The surface covered by the binder, on an MmcQ/YjbR family DNA-binding protein from Chitinophagaceae, comprised a short, largely hydrophobic helix, the proline-bearing loop after it, and the charged face of another helix. The binder was a helical miniprotein of 89 residues. All structures and effects on binding described here came from computation, and none from experiment.

Target sequence: MVTAENAKAIALSLPETGEQRHFNRTAFTVKKKIFATLSFEDKTLNLKFTPEAQFIFCPPGSDIIFAIPNGWGRQGWTTINLDKASKKLVMDALKEAYRIRVAK

Starting binder sequence: ASEAERRSAAVIRKMEEILKESKEIYEKVRDKKVESYADFIGKFLSIAQANKPKGKPKQYLDYVKRVLKIIRKVFKKVKKRAAEVLAAQ

Computed backbone of the complex, before any changes:
Amino acid sequence: MVTAENAKAIALSLPETGEQRHFNRTAFTVKKKIFATLSFEDKTLNLKFTPEAQFIFCPPGSDIIFAIPNGWGRQGWTTINLDKASKKLVMDALKEAYRIRVAK
Amino acid sequence: ASEAERRSAAVIRKMEEILKESKEIYEKVRDKKVESYADFIGKFLSIAQANKPKGKPKQYLDYVKRVLKIIRKVFKKVKKRAAEVLAAQ
Repeated sequence: MVTAENAKAIALSLPETGEQRHFNRTAFTVKKKIFATLSFEDKTLNLKFTPEAQFIFCPPGSDIIFAIPNGWGRQGWTTINLDKASKKLVMDALKEAYRIRVAK
Repeated sequence: ASEAERRSAAVIRKMEEILKESKEIYEKVRDKKVESYADFIGKFLSIAQANKPKGKPKQYLDYVKRVLKIIRKVFKKVKKRAAEVLAAQ
């Protein structure tokens, strides 16, 4: 279990990361581009992965980390359920989404 | 262990060998891009091992075989980049 506050702290610990409002979610940015969003209400973290990273992070049938079940998911958007996730998973996932965004 | 479990362990060992070779190449060329690729291989192998499901050995075997394909693509980048660095010397 990771609190939404702890997930936010981890995201903002990454170099040159900003935050902004994004509808009903908090968005985390680097180079003015969103790499993750957080819902305090839903206790979900959404992350933009490559299809390869998404496949590796999301084992079949996981209710902890999974591709969003629509076109956004097919583009690499992935949800973590913070109530079920370990801190290590949240840290590894945020670092990967960040790395992908800064690498272009 | 079941046959699927034995085959999965063999696939994991192949990825561990790729990681070892990637680190050895990095020690030779000391290039930041090669280091980044080797780190990618190590992190993704660790994630794949942590994702072993309870009681689903055939499903896991299929998963790690696909992870191996991804890791092999990254390893080609390790070798290509290392060759570029050595050629520039």

In the starting design, the first lead, binder helices 2 and 3 met around target Ile56. Binder Phe44, Ile47, Tyr63, Val67 and Ile70 packed against it, while Asn51 and Tyr63 hydrogen-bonded to its backbone.

The first step put phenylalanine in place of binder Gly55, and the model said it strengthened the interface. The glycine, in the loop after helix 2, had made no lasting contact. The new ring lay against target Pro59 and Pro60, and binder Lys54 now reached Pro59 too. Aromatic faces pair well with proline rings, which probably explained the gain. This variant became the current lead.

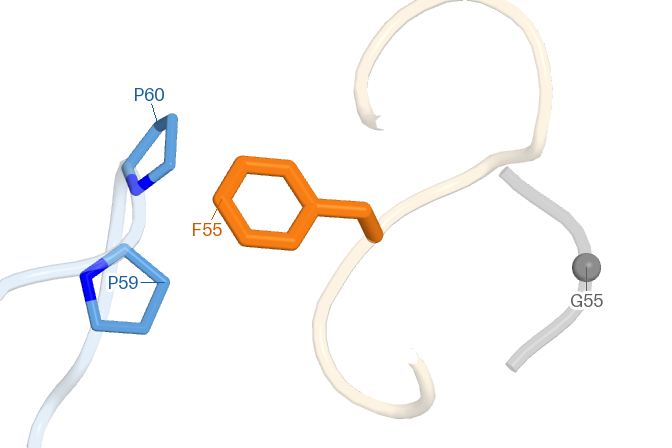
Phenylalanine (orange) in place of binder Gly55 (gray), with target Pro59 and Pro60 (blue) and the old binder laid onto the new pose. Only one of the repeated predictions is pictured each time, with dashes for its possible hydrogen bonds; the text goes by what most predictions agree on, which may be fewer bonds.

With isoleucine in place of Phe44, on helix 2, the binder honestly looked like a wash in the prediction. The phenylalanine had touched target Ala53, Ile56 and Glu96, whereas isoleucine kept only Ile56. Elsewhere, binder Val67 lost Ile56 and binder Lys73 gained a salt bridge to target Glu52, so losses and gains may have balanced. Phe44 stayed.

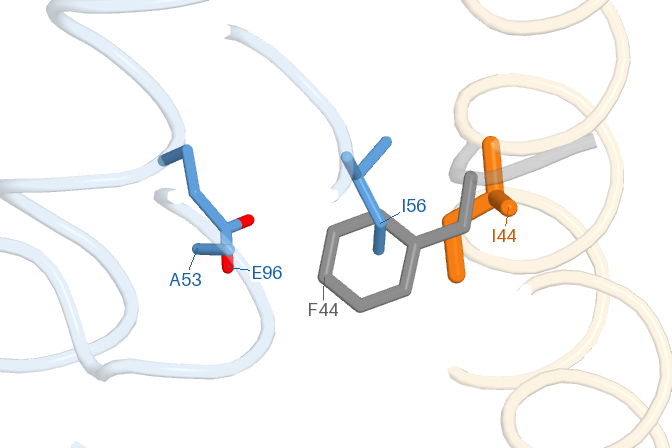
Isoleucine in place of binder Phe44, with target Ala53, Ile56 and Glu96.

The next edit was methionine in place of binder Ile47, and the outcome was a steep decline in predicted binding. From helix 2, the isoleucine had rested on target Ile56 and Phe57. The variant could not be placed reliably, leaving no new contacts to read. A compact, branched side chain may have fitted this spot better than a long, flexible one. Ile47 was retained.

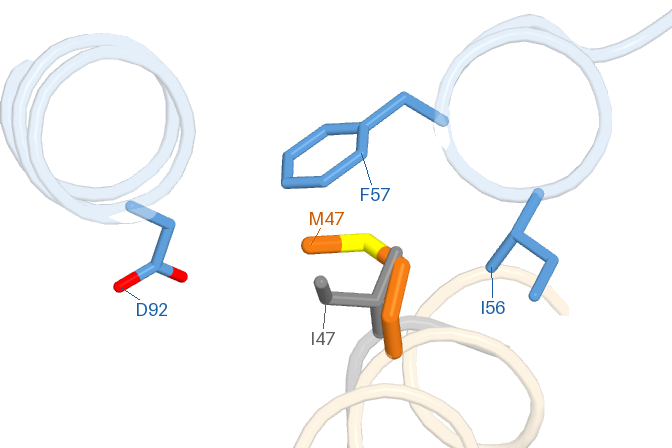
Methionine in place of binder Ile47, with target Ile56, Phe57 and Asp92.

The variant with methionine in place of binder Tyr63, on helix 3, was predicted to bind far more weakly than the current lead. Tyrosine had both packed against target Phe55 and Ile56 and hydrogen-bonded to the Ile56 backbone. Methionine offered neither ring nor hydroxyl, and the model found no convincing bound arrangement. The edit was dropped.

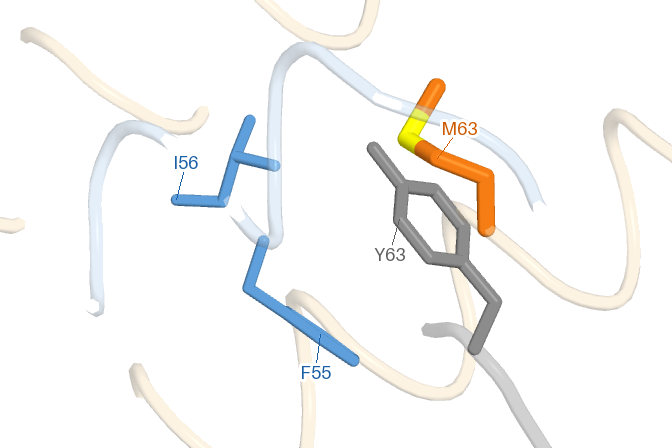
Methionine in place of binder Tyr63, with target Phe55 and Ile56.

Introducing leucine in place of binder Tyr63 brought a large fall in computed binding. Again the pose was too uncertain to interpret. Two nonpolar substitutes had now fared badly, suggesting that hydrophobicity alone was insufficient, though neither separated the value of the ring from that of its hydrogen bond. Tyr63 stayed.

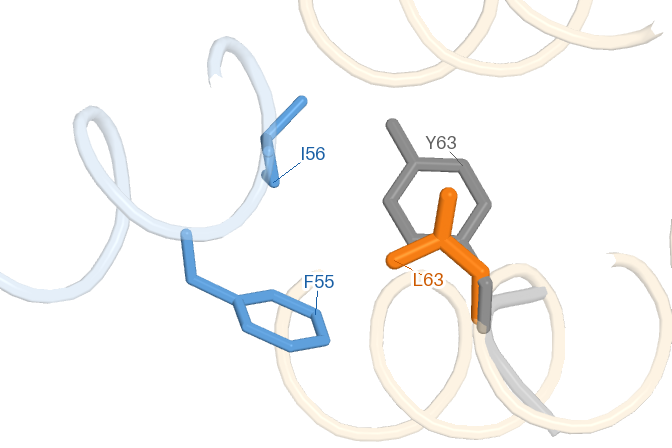
Leucine in place of binder Tyr63, laid onto the earlier design's pose, with target Phe55 and Ile56.

Phenylalanine in place of binder Lys54, the model said, greatly strengthened the interface. At this end of helix 2, both old and new residues leaned on target Pro59, so the contacts alone did not explain the size of the effect. Plausibly the ring covered the proline more fully and avoided holding a charge beside a nonpolar patch. The edit was carried forward.

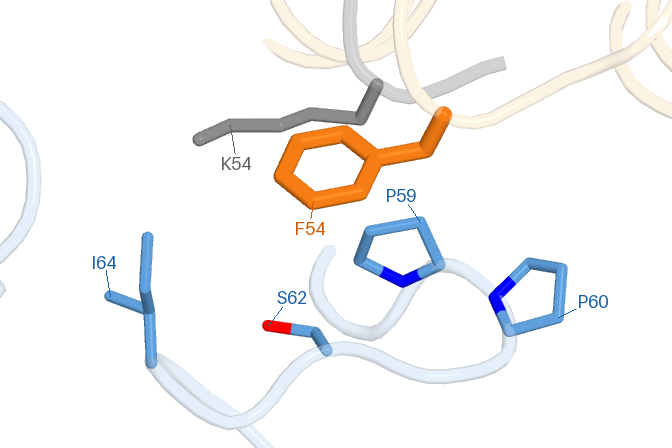
Phenylalanine in place of binder Lys54, with target Pro59, Pro60, Ser62 and Ile64.

The mutant with isoleucine in place of binder Lys43, on helix 2, looked like an improvement in the model. Lysine had formed a salt bridge with target Asp92 but sat near the like charge of target Lys95. Isoleucine packed against both and reached target Phe57. Added nonpolar contact and relief from repulsion apparently outweighed the lost bridge, and the edit joined the current lead.

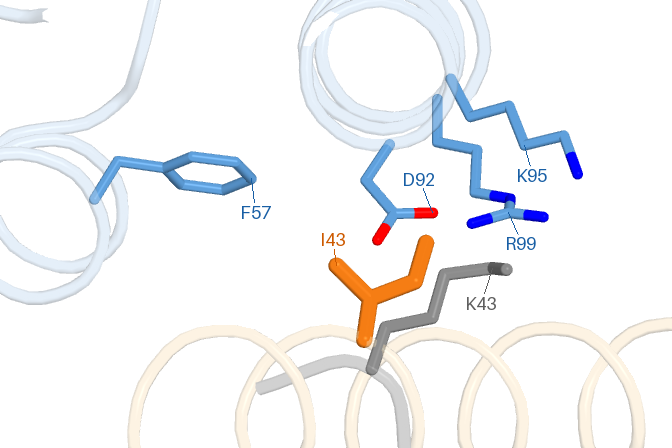
Isoleucine in place of binder Lys43, with target Phe57, Asp92, Lys95 and Arg99.

The binder then received glutamate in place of Phe40, also on helix 2. Predicted binding improved. Like the ring, glutamate lay against target Glu96 and Arg99, although it brought a negative charge close to Glu96. Meanwhile, binder Ser36 gained hydrogen bonds to Arg99, including one involving backbone. These, and perhaps the attraction of acid to arginine, may have more than offset the repulsion. Glu40 was kept.

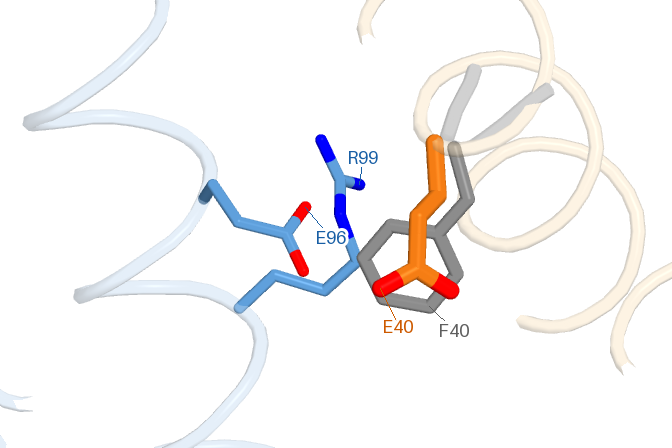
Glutamate in place of binder Phe40, with target Glu96 and Arg99.

The variant with alanine in place of binder Ser36 was about level with the current lead in modelled binding. This helix 2 position lost its side-chain hydrogen bond to target Arg99 but kept the backbone one, implying that the hydroxyl contributed little. Ser36 remained.

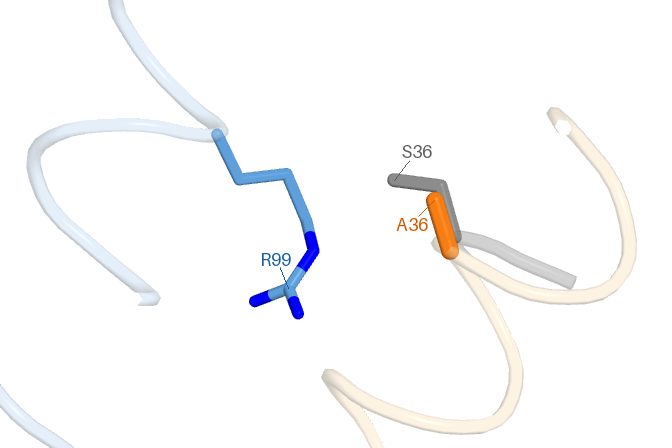
Alanine in place of binder Ser36, with target Arg99.

Putting glutamate in place of binder Asp39 gave no real shift in predicted binding. On helix 2, the aspartate had only grazed target Arg99, and the longer acid merely brushed target Lys95. The hydrogen bonds from binder Ser36 to Arg99 disappeared at no evident cost, casting doubt on their part in the earlier gain. The edit was not adopted.

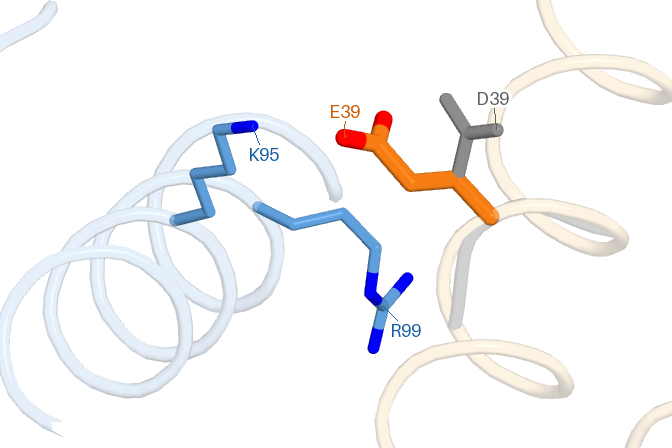
Glutamate in place of binder Asp39, with target Lys95 and Arg99.

According to the model, lysine in place of binder Ile70 left the interface about as strong. From helix 3, isoleucine had touched target Glu52 and Ile56; lysine kept the Ile56 contact and formed a salt bridge with Glu52. Binder Asp39 also paired with target Arg99, while binder Phe44 lost target Ala53. Exposed salt bridges often barely repay the cost of shedding water, as may have happened here. Ile70 stayed.

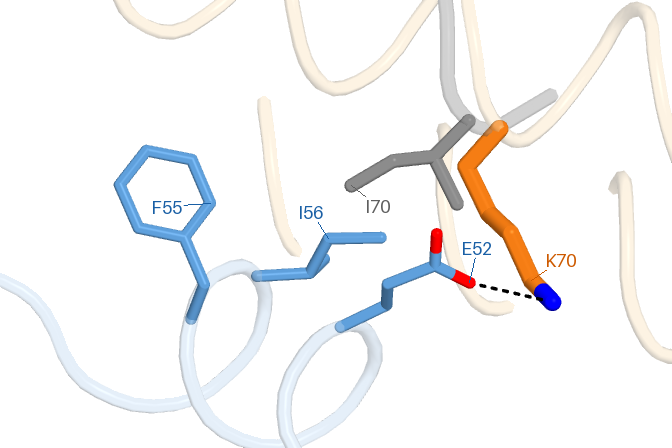
Lysine in place of binder Ile70, with target Glu52, Phe55 and Ile56.

Glutamate in place of binder Ala10 looked like a wash in the computation. Neither residue made sustained contact with the target from this helix 1 position, and the current lead stood.

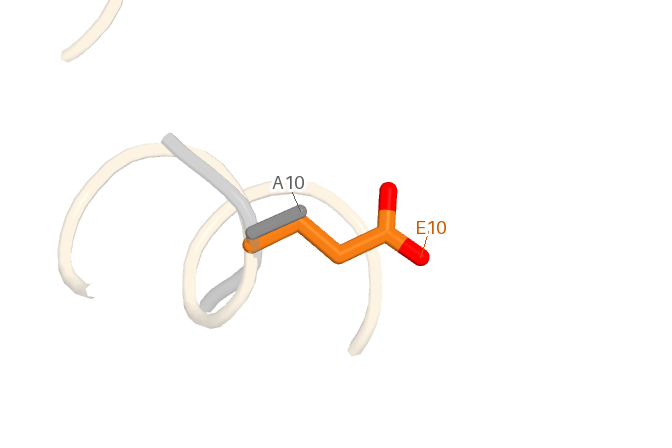
Glutamate in place of binder Ala10, with no target residue near enough to draw.

Another step placed threonine in place of binder Val67, on helix 3. Expected binding was essentially unchanged. Both side chains sat against target Ile56, and their similar branched shape probably let the hydroxyl be tolerated. Binder Ile43 regained a contact with target Lys95 that came and went between models. Val67 was retained.

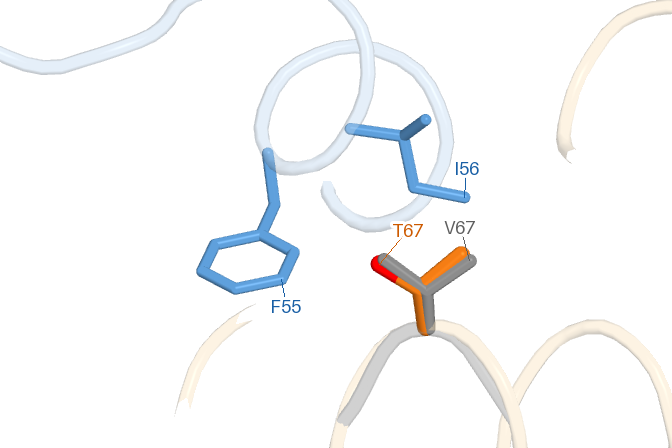
Threonine in place of binder Val67, with target Phe55 and Ile56.

The variant with methionine in place of the binder's Phe55 was predicted to bind much like the current lead. Methionine covered target Pro59 and Pro60 as the ring had, suggesting that nonpolar bulk mattered more than aromaticity at this loop position. Binder Glu40 gained a salt bridge to target Arg99, binder Ser36 lost its bonds to that arginine, and binder Phe54 lost a contact it had acquired with target Ser62. The phenylalanine stayed.

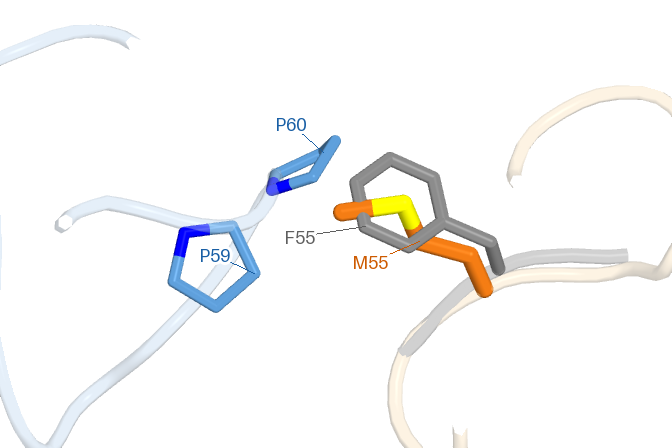
Methionine in place of binder Phe55, with target Pro59 and Pro60.

Introducing aspartate in place of binder Ser36 produced no clear change in computed binding. Serine's hydrogen bonds to target Arg99 gave way to a glancing contact, with no salt bridge despite the opposite charges. As with alanine, little seemed to depend on this side chain, and serine was kept.

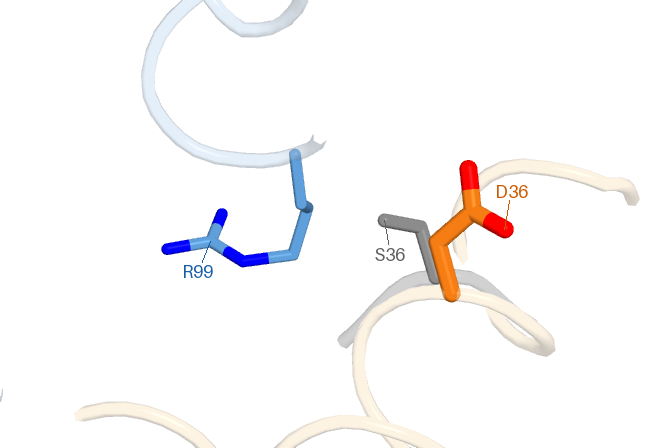
Aspartate in place of binder Ser36, with target Arg99.

Methionine in place of binder Ile43, the model said, left the strength of the interface about the same. It preserved the packing against target Phe57 and Asp92 and added Lys95. Either uncharged, nonpolar side chain seemed to serve, and Ile43 remained.

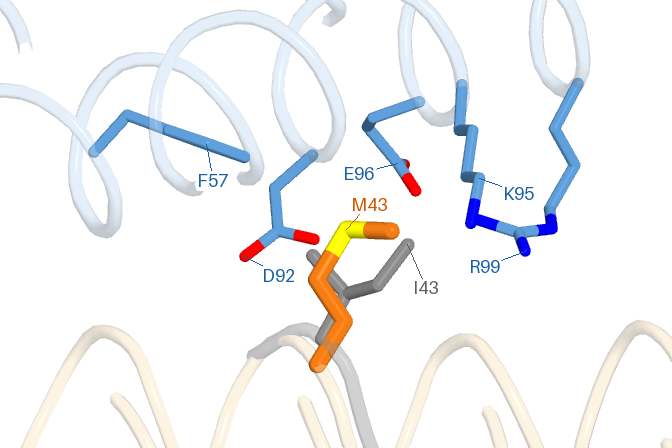
Methionine in place of binder Ile43, with target Phe57, Asp92, Lys95, Glu96 and Arg99.

The best design overall carried glutamate in place of Phe40, isoleucine in place of Lys43, and phenylalanine in place of both Lys54 and Gly55. It was predicted to bind far better than the start, with a confidently modelled interface.

Final binder sequence: ASEAERRSAAVIRKMEEILKESKEIYEKVRDKKVESYADEIGIFLSIAQANKPFFKPKQYLDYVKRVLKIIRKVFKKVKKRAAEVLAAQ

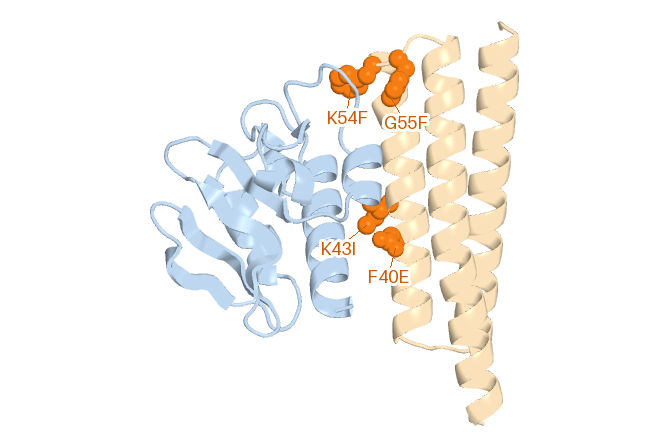
The whole final complex, with the target pale blue, the binder pale orange, and side chains that differ from the start as orange spheres.

The predictions favored a binder that enclosed target Ile56 in nonpolar side chains and hydrogen-bonded to its backbone through Tyr63 and Asn51, the latter never varied. Binder Ile47 and Tyr63 were the least forgiving positions tried, arguing against methionine at either and leucine at 63. Nearby, the binder tolerated isoleucine at 44, threonine at 67 and lysine at 70.

Around that center, the predictions favored covering target Pro59 and Pro60, with phenylalanine at binder position 54 and phenylalanine or methionine at 55. They preferred isoleucine or methionine at 43, beside target Phe57, and glutamate over phenylalanine at 40, near target Arg99. They disfavored lysine at binder positions 43 and 54 and glycine at 55, and gave no clear reward for extra salt bridges at the rim.